Side chains at the interface of an antibody and a Kocuria peptidase

We start with an antibody Fv modelled against a mostly helical surface of an ImmA/IrrE family metallo-endopeptidase from Kocuria.

The starting design is: VH: QVQLVQSGAEVKKPGASVKVSCKASGYTFTNYYIHWVRQAPGQGLEWMGYIIPYLGAASYHQNFKDRVTMTRDTSISTAYMELSRLRSDDTAVYYCARNLGPFPPFFAMGIWGQGTTVTVSS VL: DIVMSQSPSSLSASVGDRVTITCKSSQSLYSRSYGNNGLAWYQQKPGKSPKLLIYWASNRASGVPDRFSGSGSGTDFTLTISSLQPEDFATYYCQQQGDYSTFGQGTKLEIK

The target is: MFDPLALAGKHGILMQCAPLRASGGCTDGQRVWLDEHLTDLEARCALTHEIVNISRGYDRHQLAAMDDLVRAQTAWLLVPPEAITKHVGSQLDEWHLAQELGVTERMLVDRLHFASAVELQALREAGVLGWVAC

Structure prediction before any mutation:
Amino acid sequence: MFDPLALAGKHGILMQCAPLRASGGCTDGQRVWLDEHLTDLEARCALTHEIVNISRGYDRHQLAAMDDLVRAQTAWLLVPPEAITKHVGSQLDEWHLAQELGVTERMLVDRLHFASAVELQALREAGVLGWVAC
Amino acid sequence: QVQLVQSGAEVKKPGASVKVSCKASGYTFTNYYIHWVRQAPGQGLEWMGYIIPYLGAASYHQNFKDRVTMTRDTSISTAYMELSRLRSDDTAVYYCARNLGPFPPFFAMGIWGQGTTVTVSS
Amino acid sequence: DIVMSQSPSSLSASVGDRVTITCKSSQSLYSRSYGNNGLAWYQQKPGKSPKLLIYWASNRASGVPDRFSGSGSGTDFTLTISSLQPEDFATYYCQQQGDYSTFGQGTKLEIK
């Protein structure tokens, strides 16, 4: 399973908790602040997002287009093809699949939102997606 | 370190088939797509399709879908492209390429194999 | 299929020149799902594999010099080389980044 704490430590990224209002996490390019009220799954997702933001060359004036790239890369790190392969034939609903993958439901929705039509169809045929989030 | 190494040059007669291999190293093979692109002598790049290695699913360009098969062997991190019923205008360099990531924002081909020359002649 | 048309087909320029290559698609490349355009640019030198320069319309690939920039939206896209260097003489291709992919026909950039 992808471990963003280990990755942050490896790259010397400093972390601390703070009372954040608008988001679960933020960064100045060197340090990551996480909202002090996050659950473990929320914190895992938020930390990964900020590490990706840093790795892609954090910019205080970041455009919306760069945010999409950060979100897409975050989703693939947290929910890689290898993790999905373990659930072939499971027919799990969205909540149970998110729990098995160690992510928030919102992150799972992002992962599926960023998937290509070809990948989504193949996942349905393999019995991974027993439901359709509409 | 990340690299794609393709099989060697091939000479074929019209009507035959060719199977080109593409061995990946330096990354987790099942986390990325493999695209196939060809280039006839003096011509531009022509996209043929891609394979999703962890699922084995492939998507083919309409011009090739009745003659091309893309497969993979995940145990040896290798993708294959087989083109059947070869014609002289299939003479080209055939490239495999890996995308930057498995999602549309990252489908651009960041890592390329060295190319495999396939010559189809009588 | 989405047709990708590049202009010009060939171009002669001198070291230090600013060069602009355009790419037009037959359909919009804007993705509402991602809020941006699925367009890439590649450089290819004779006998070599293509090299990615720009992806997602305006993002430079790793190791690509700052003199390369991509711009545009919808159907009209531009690759700009701000100050041409000797190593930039090559053929350039645009590519739409969809479930199906297509390349432009190429633009050959030659030394004057």
């Amino acid at each position: 399973m992808f471990d963003p704490l280990a990755l942050a430590g490896k790259h010397g990224i400093l972390m601390q908790c703070a009372p954040l209002r608008a988001s679960g996490g933020c960064t100045d390019g060197q340090r990551v602040w996480l909202d002090e009220h996050l659950t473990d799954l929320e914190a895992r997702c938020a930390l990964t997002h900020e590490i990706v933001n840093i790795s892609r060359g954090y910019d205080r004036h970041q455009l919306a287009a760069m945010d999409d790239l950060v979100r897409a890369q975050t989703a693939w790190l947290l929910v890689p093809p290898e993790a999905i392969t373990k659930h072939v034939g499971s027919q799990l609903d969205e909540w149970h699949l998110a729990q098995e993958l160690g992510v928030t439901e919102r992150m799972l929705v992002d992962r599926l939102h960023f998937a290509s039509a070809v990948e989504l169809q193949a996942l349905r045929e393999a019995g991974v997606l027993g439901w359709v989030a509409c | 370190q990340v690299q794609l190494v393709q099989s060697g040059a091939e000479v074929k007669k019209p009507g035959a088939s060719v199977k080109v291999s593409c061995k990946a190293s330096g990354y987790t093979f099942t986390n990325y797509y493999i695209h196939w692109v060809r280039q006839a002598p003096g011509q531009g790049l022509e996209w043929m399709g891609y394979i999703i290695p962890y699922l084995g699913a492939a998507s083919y360009h309409q011009n090739f879908k009745d003659r091309v098969t893309m497969t993979r062997d995940t145990s040896i991190s290798t993708a294959y492209m087989e083109l059947s019923r070869l014609r002289s205008d299939d003479t080209a360099v055939y490239y495999c390429a890996r995308n930057l990531g498995p999602f549309p924002p990252f489908f651009a081909m960041g890592i390329w194999g060295q190319g495999t020359t396939v010559t189809v002649s009588s | 299929d989405i047709v990708m048309s590049q202009s010009p087909s060939s171009l002669s320029a001198s070291v230090g020149d600013r060069v602009t290559i355009t790419c037009k698609s037959s359909q919009s490349l804007y993705s509402r799902s991602y809020g941006n355009n699925g367009l890439a640019w590649y450089q290819q030198k004779p006998g070599k594999s293509p090299k990615l320069l720009i992806y997602w319309a305006s993002n430079r690939a790793s190791g690509v010099p700052d003199r390369f920039s991509g711009s545009g939206s919808g159907t009209d896209f531009t690759l700009t080389i701000s100050s041409l260097q000797p190593e930039d003489f090559a053929t350039y291709y645009c590519q739409q980044q969809g479930d199906y992919s297509t390349f432009g026909q190429g633009t050959k950039l030659e030394i004057k």

Binder residues carry H: or L: for the heavy or light chain, numbered sequentially along each, and target residues have no prefix. Every structure and effect we discuss is computed by a prediction model rather than measured.

In the starting model, H:Y50, H:I52, H:Y54 and H:L55 of CDR-H2 gather around the target helix bearing V118 and E119. H:Y54 hydrogen-bonds to E119, and H:Y33 of CDR-H1 to both S116 and E119. CDR-H3 lays H:P102 and H:F103 against W76, while the light chain reaches F114, A65 and L69. This design is our first incumbent, the best so far, and each candidate is made from and compared with the incumbent of the moment.

We begin with H:P105Y, whose predicted binding is stronger than the incumbent's. The CDR-H3 proline only grazes L69 and A72, whereas tyrosine settles against L69, and L:W56 loses its contact there. A larger side chain probably covers this leucine better. We keep the mutation.

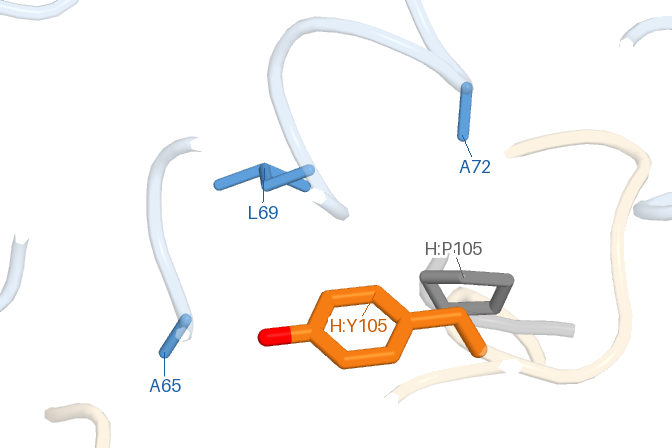
H:P105Y is shown with the old side chain in gray, the new one in orange, and target residues A65, L69 and A72 in blue. Each close-up shows one of several predicted models, with close polar atoms joined by dashes; the text follows the consensus of the predictions, so the two can differ.

Next come H:Y33F and H:A57S together, and the modelled grip is far looser. Phenylalanine lacks the hydroxyl that H:Y33 offers to S116 and E119, while H:A57 only brushes V118 and A122. The hydroxyl is the natural suspect, but the candidate cannot be placed reliably and neither mutation is isolated. The incumbent stays.

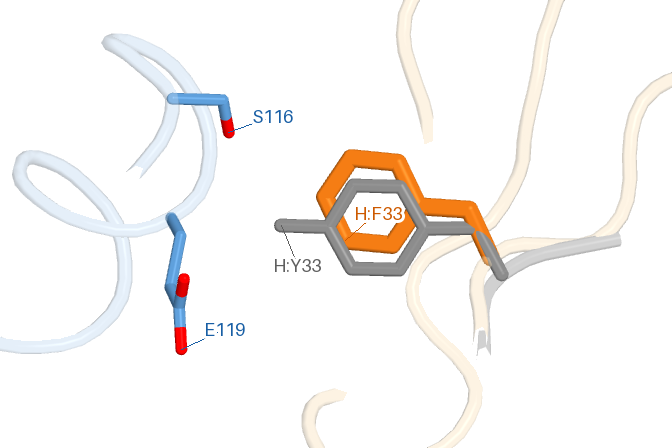
H:Y33F is laid onto the incumbent's pose beside target residues S116 and E119.

With H:N31Y, binding is expected to increase. In CDR-H1, asparagine meets only P81; tyrosine keeps that contact, extends to E82 and hydrogen-bonds to it. L:S33 also comes to rest on F114. A ring tipped with a hydroxyl seems well suited to a proline beside a glutamate, and this candidate becomes the incumbent.

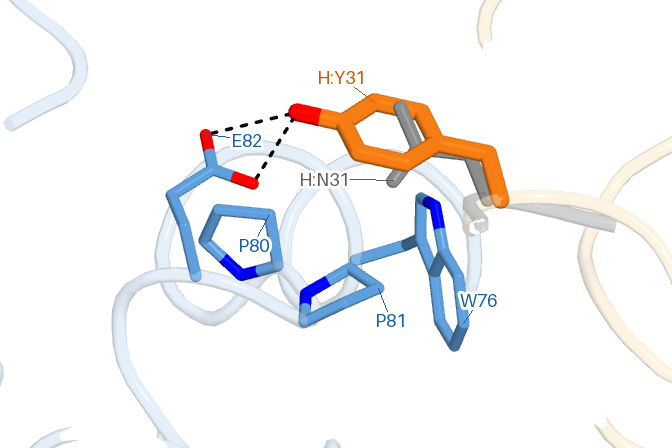
H:N31Y appears with target residues W76, P80, P81 and E82.

The candidate combining H:Y33L and H:F107V, modelled with the target, appears to be a much weaker binder. In the incumbent, H:Y33 rests on S116 and hydrogen-bonds to it, and H:F107 of CDR-H3 skims the same serine. Neither replacement holds a steady contact. H:Y105 and H:F106 also leave L69, and L:Y34 leaves A72, although H:S59 picks up V118. The pair may unsettle the surrounding loops, and we keep neither.

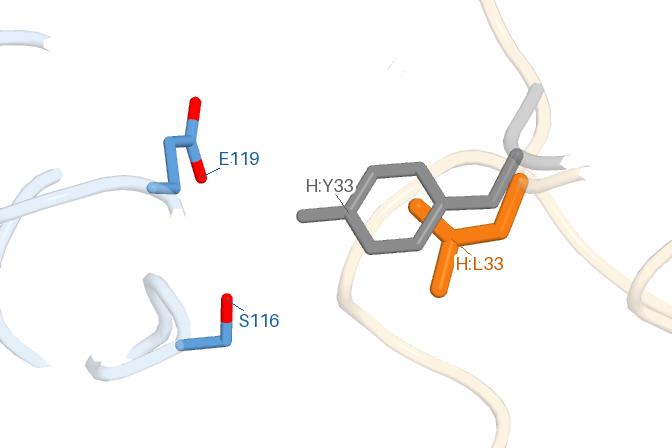
H:Y33L appears with target residues S116 and E119.

For H:Y31K with H:F106R, predicted binding is far weaker than the incumbent's. Flexible, positively charged side chains replace the ring on P81 and E82 and the ring on L69. A charge is plausibly a poor partner for leucine, but with two mutations and no trustworthy pose we cannot divide the blame. Both are dropped.

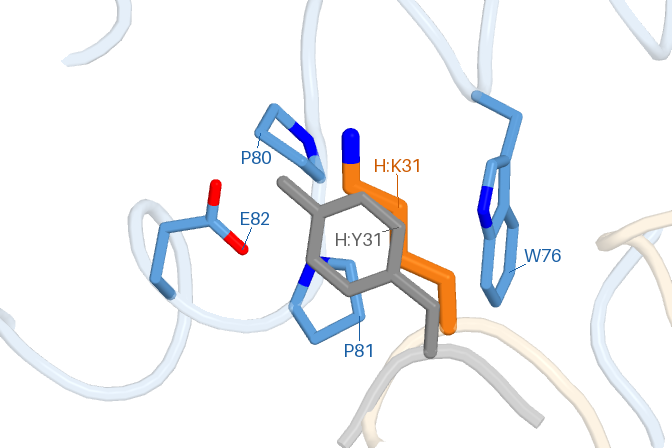
H:Y31K appears with target residues W76, P80, P81 and E82.

H:I52N alone gives a far looser computed grip. Isoleucine lies against V118 and E119, and the polar asparagine presumably cannot supply that hydrophobic surface, though its own placement is uncertain. We retain isoleucine.

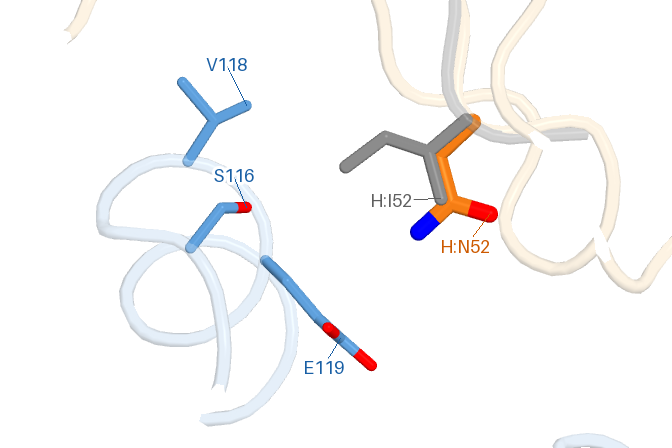
H:I52N is laid onto the incumbent's pose near target residues S116, V118 and E119.

When H:Y33V is paired with H:I52Y, binding is expected to fall sharply. Valine cannot make the side-chain hydrogen bond to S116, and tyrosine may be too bulky beside V118 and E119. No dependable pose emerges to support either explanation, and the incumbent stands.

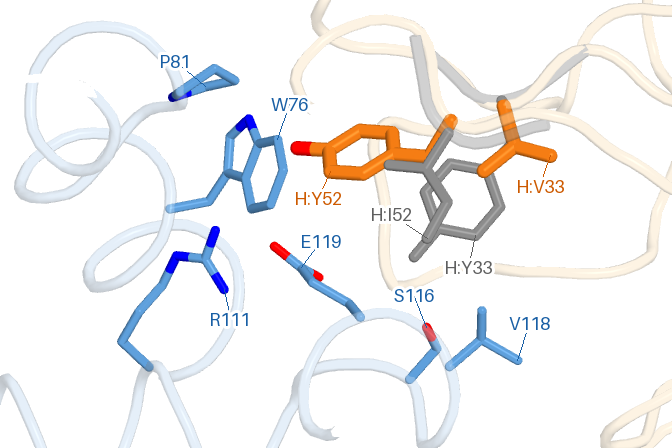
H:I52Y and H:Y33V are laid onto the incumbent's pose among target residues W76, P81, R111, S116, V118 and E119.

In CDR-L1, the L:Y34V candidate looks like a weaker binder in the model. Tyrosine touches both A72 and F114, while valine only grazes A65 and D68. The shorter side chain probably cannot span that nonpolar patch, so tyrosine stays.

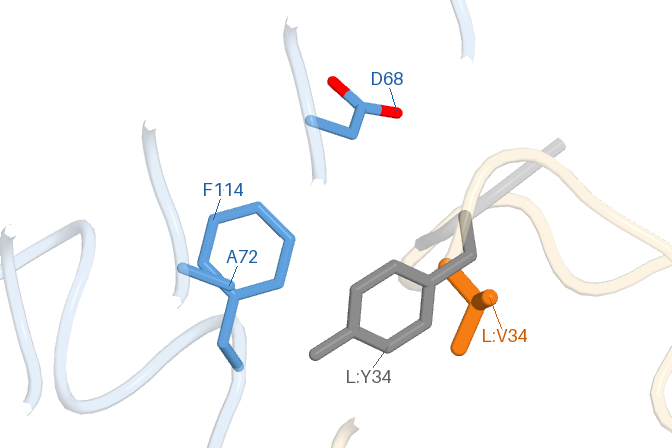
L:Y34V appears with target residues D68, A72 and F114.

Now take H:Y54W with L:S33V, where predicted binding is about level with the incumbent's. H:Y54 lies against P81, I84, T85 and E119. Tryptophan keeps P81 and E119, hydrogen bond included, but gives up I84 and T85. Valine adds H113 to serine's contact with F114. Elsewhere, H:S59 gains V118 and L:Y34 loses A72. The gains and losses may cancel, or each mutation may matter little. Neither is carried forward.

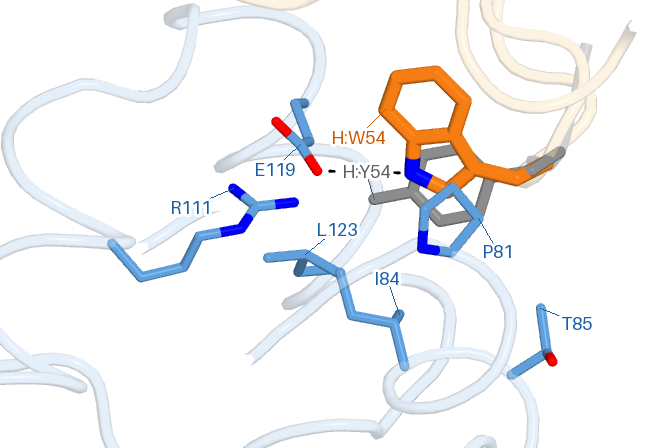
H:Y54W appears with target residues P81, I84, T85, R111, E119 and L123.

With H:Y54N, the modelled grip is much looser. We have no reliable pose to inspect, but asparagine is likely too small to cover P81, I84 and T85 while reaching E119. The incumbent remains.

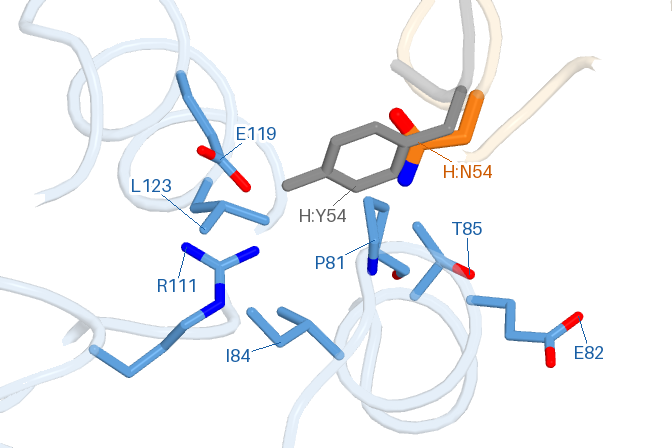
H:Y54N is shown among target residues including P81, I84, T85 and E119.

Combining H:Y54E and H:F103M is expected to reduce binding greatly. Glutamate would bring a negative charge close to E119, and methionine removes the ring that lies across L69, A72, Q73 and W76. Either could be costly, but the complex is too uncertain to say more. We keep both rings.

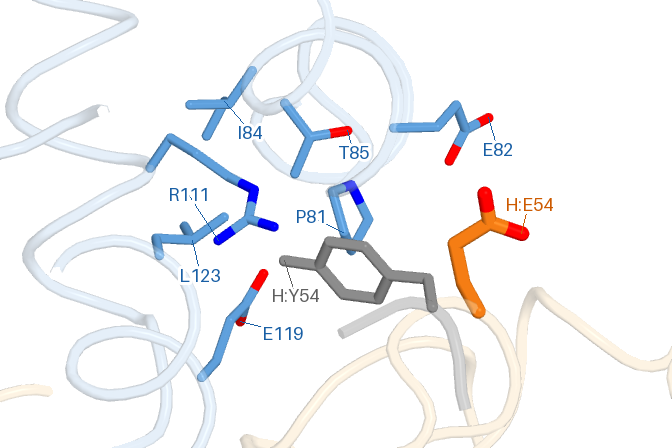
H:Y54E is shown among target residues including P81, E82, R111 and E119.

The H:Y54R candidate also comes out as a far weaker binder in the model. We might imagine arginine pairing with E119, yet no convincing arrangement appears. Taken with the other replacements, this suggests that the site favors an aromatic ring that can donate a hydrogen bond over a charge of either sign. Tyrosine stays.

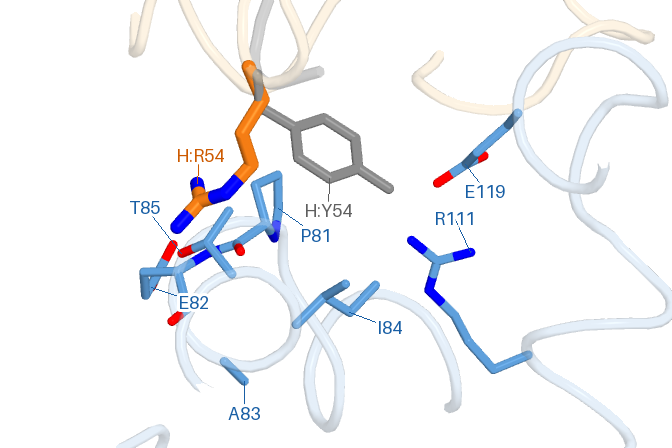
H:Y54R is laid onto the incumbent's pose near target residues including P81, I84, T85 and E119.

For H:Y105V, predicted binding is weaker than the incumbent's. Valine still meets L69, so its own contacts do not explain the drop. However, H:F103 loses L69, which hints that tyrosine helps position its neighbor in the loop. We retain H:Y105.

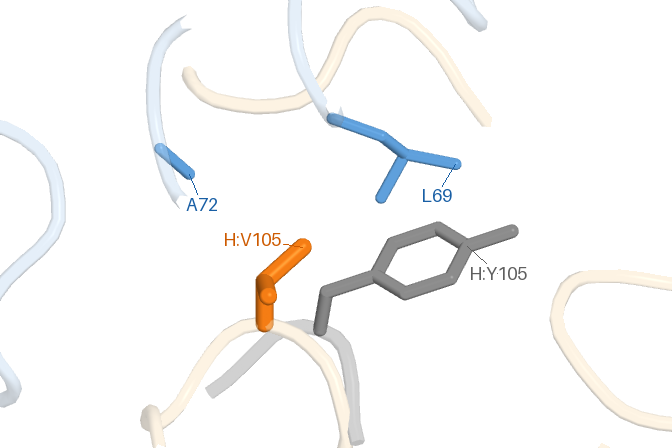
H:Y105V appears with target residues L69 and A72.

With L:S33K and L:G35S in CDR-L1, the computed grip is tighter. Where L:S33 only rests on F114, lysine lies along H113 and F114 and hydrogen-bonds to the backbone of H113 and A115. L:G35 has no lasting contact, whereas serine there meets A65 and hydrogen-bonds to D68. Lysine's charged tip plausibly suits the exposed carbonyls at the end of a helix, and a hydroxyl suits aspartate, but the credit belongs to the pair. We keep both.

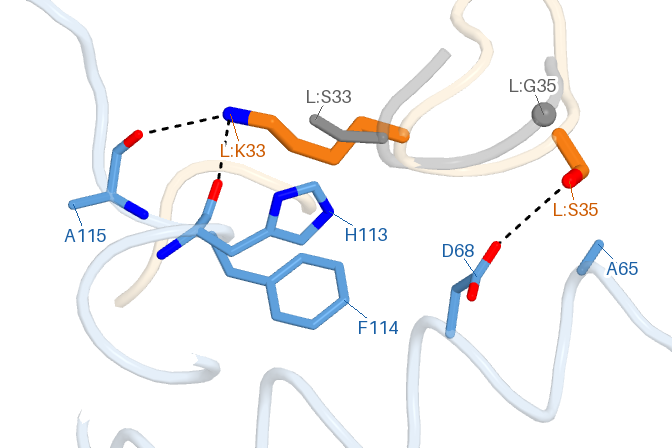
L:S33K and L:G35S appear with target residues A65, D68, H113, F114 and A115.

The best design overall therefore carries H:P105Y, H:N31Y, L:S33K and L:G35S. Its predicted binding is far stronger than that of the start, and its interface is modelled with moderate confidence.

Its sequence is: VH: QVQLVQSGAEVKKPGASVKVSCKASGYTFTYYYIHWVRQAPGQGLEWMGYIIPYLGAASYHQNFKDRVTMTRDTSISTAYMELSRLRSDDTAVYYCARNLGPFPYFFAMGIWGQGTTVTVSS VL: DIVMSQSPSSLSASVGDRVTITCKSSQSLYSRKYSNNGLAWYQQKPGKSPKLLIYWASNRASGVPDRFSGSGSGTDFTLTISSLQPEDFATYYCQQQGDYSTFGQGTKLEIK

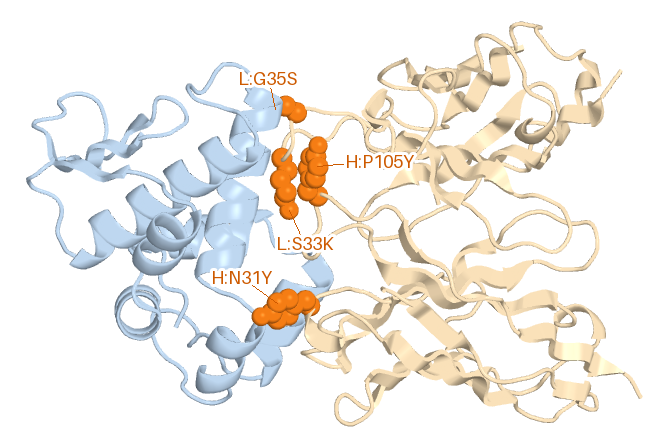
The whole final complex is shown with the target in pale blue, the binder in pale orange, and the side chains that differ from the start as orange spheres.

So what does this target want from a binder? Around S116, V118 and E119, the predictions favor a hydrogen-bonding aromatic at H:Y54 and a branched hydrophobic side chain at H:I52. They also point to keeping H:Y33 on S116 and H:F103 on W76, although these are only ever changed alongside another residue. They favor tyrosines at H:Y31 for P81 and E82, at H:Y105 for L69 and at L:Y34 for F114. In the light chain they also favor a pair of hydrogen-bond donors, the long L:K33 for the backbone around F114 and the small L:S35 for D68.

The predictions argue against trading these rings for small aliphatic side chains, putting asparagine in place of H:I52 or H:Y54, and introducing a charge where a ring covers the target, even when an opposite charge lies close by.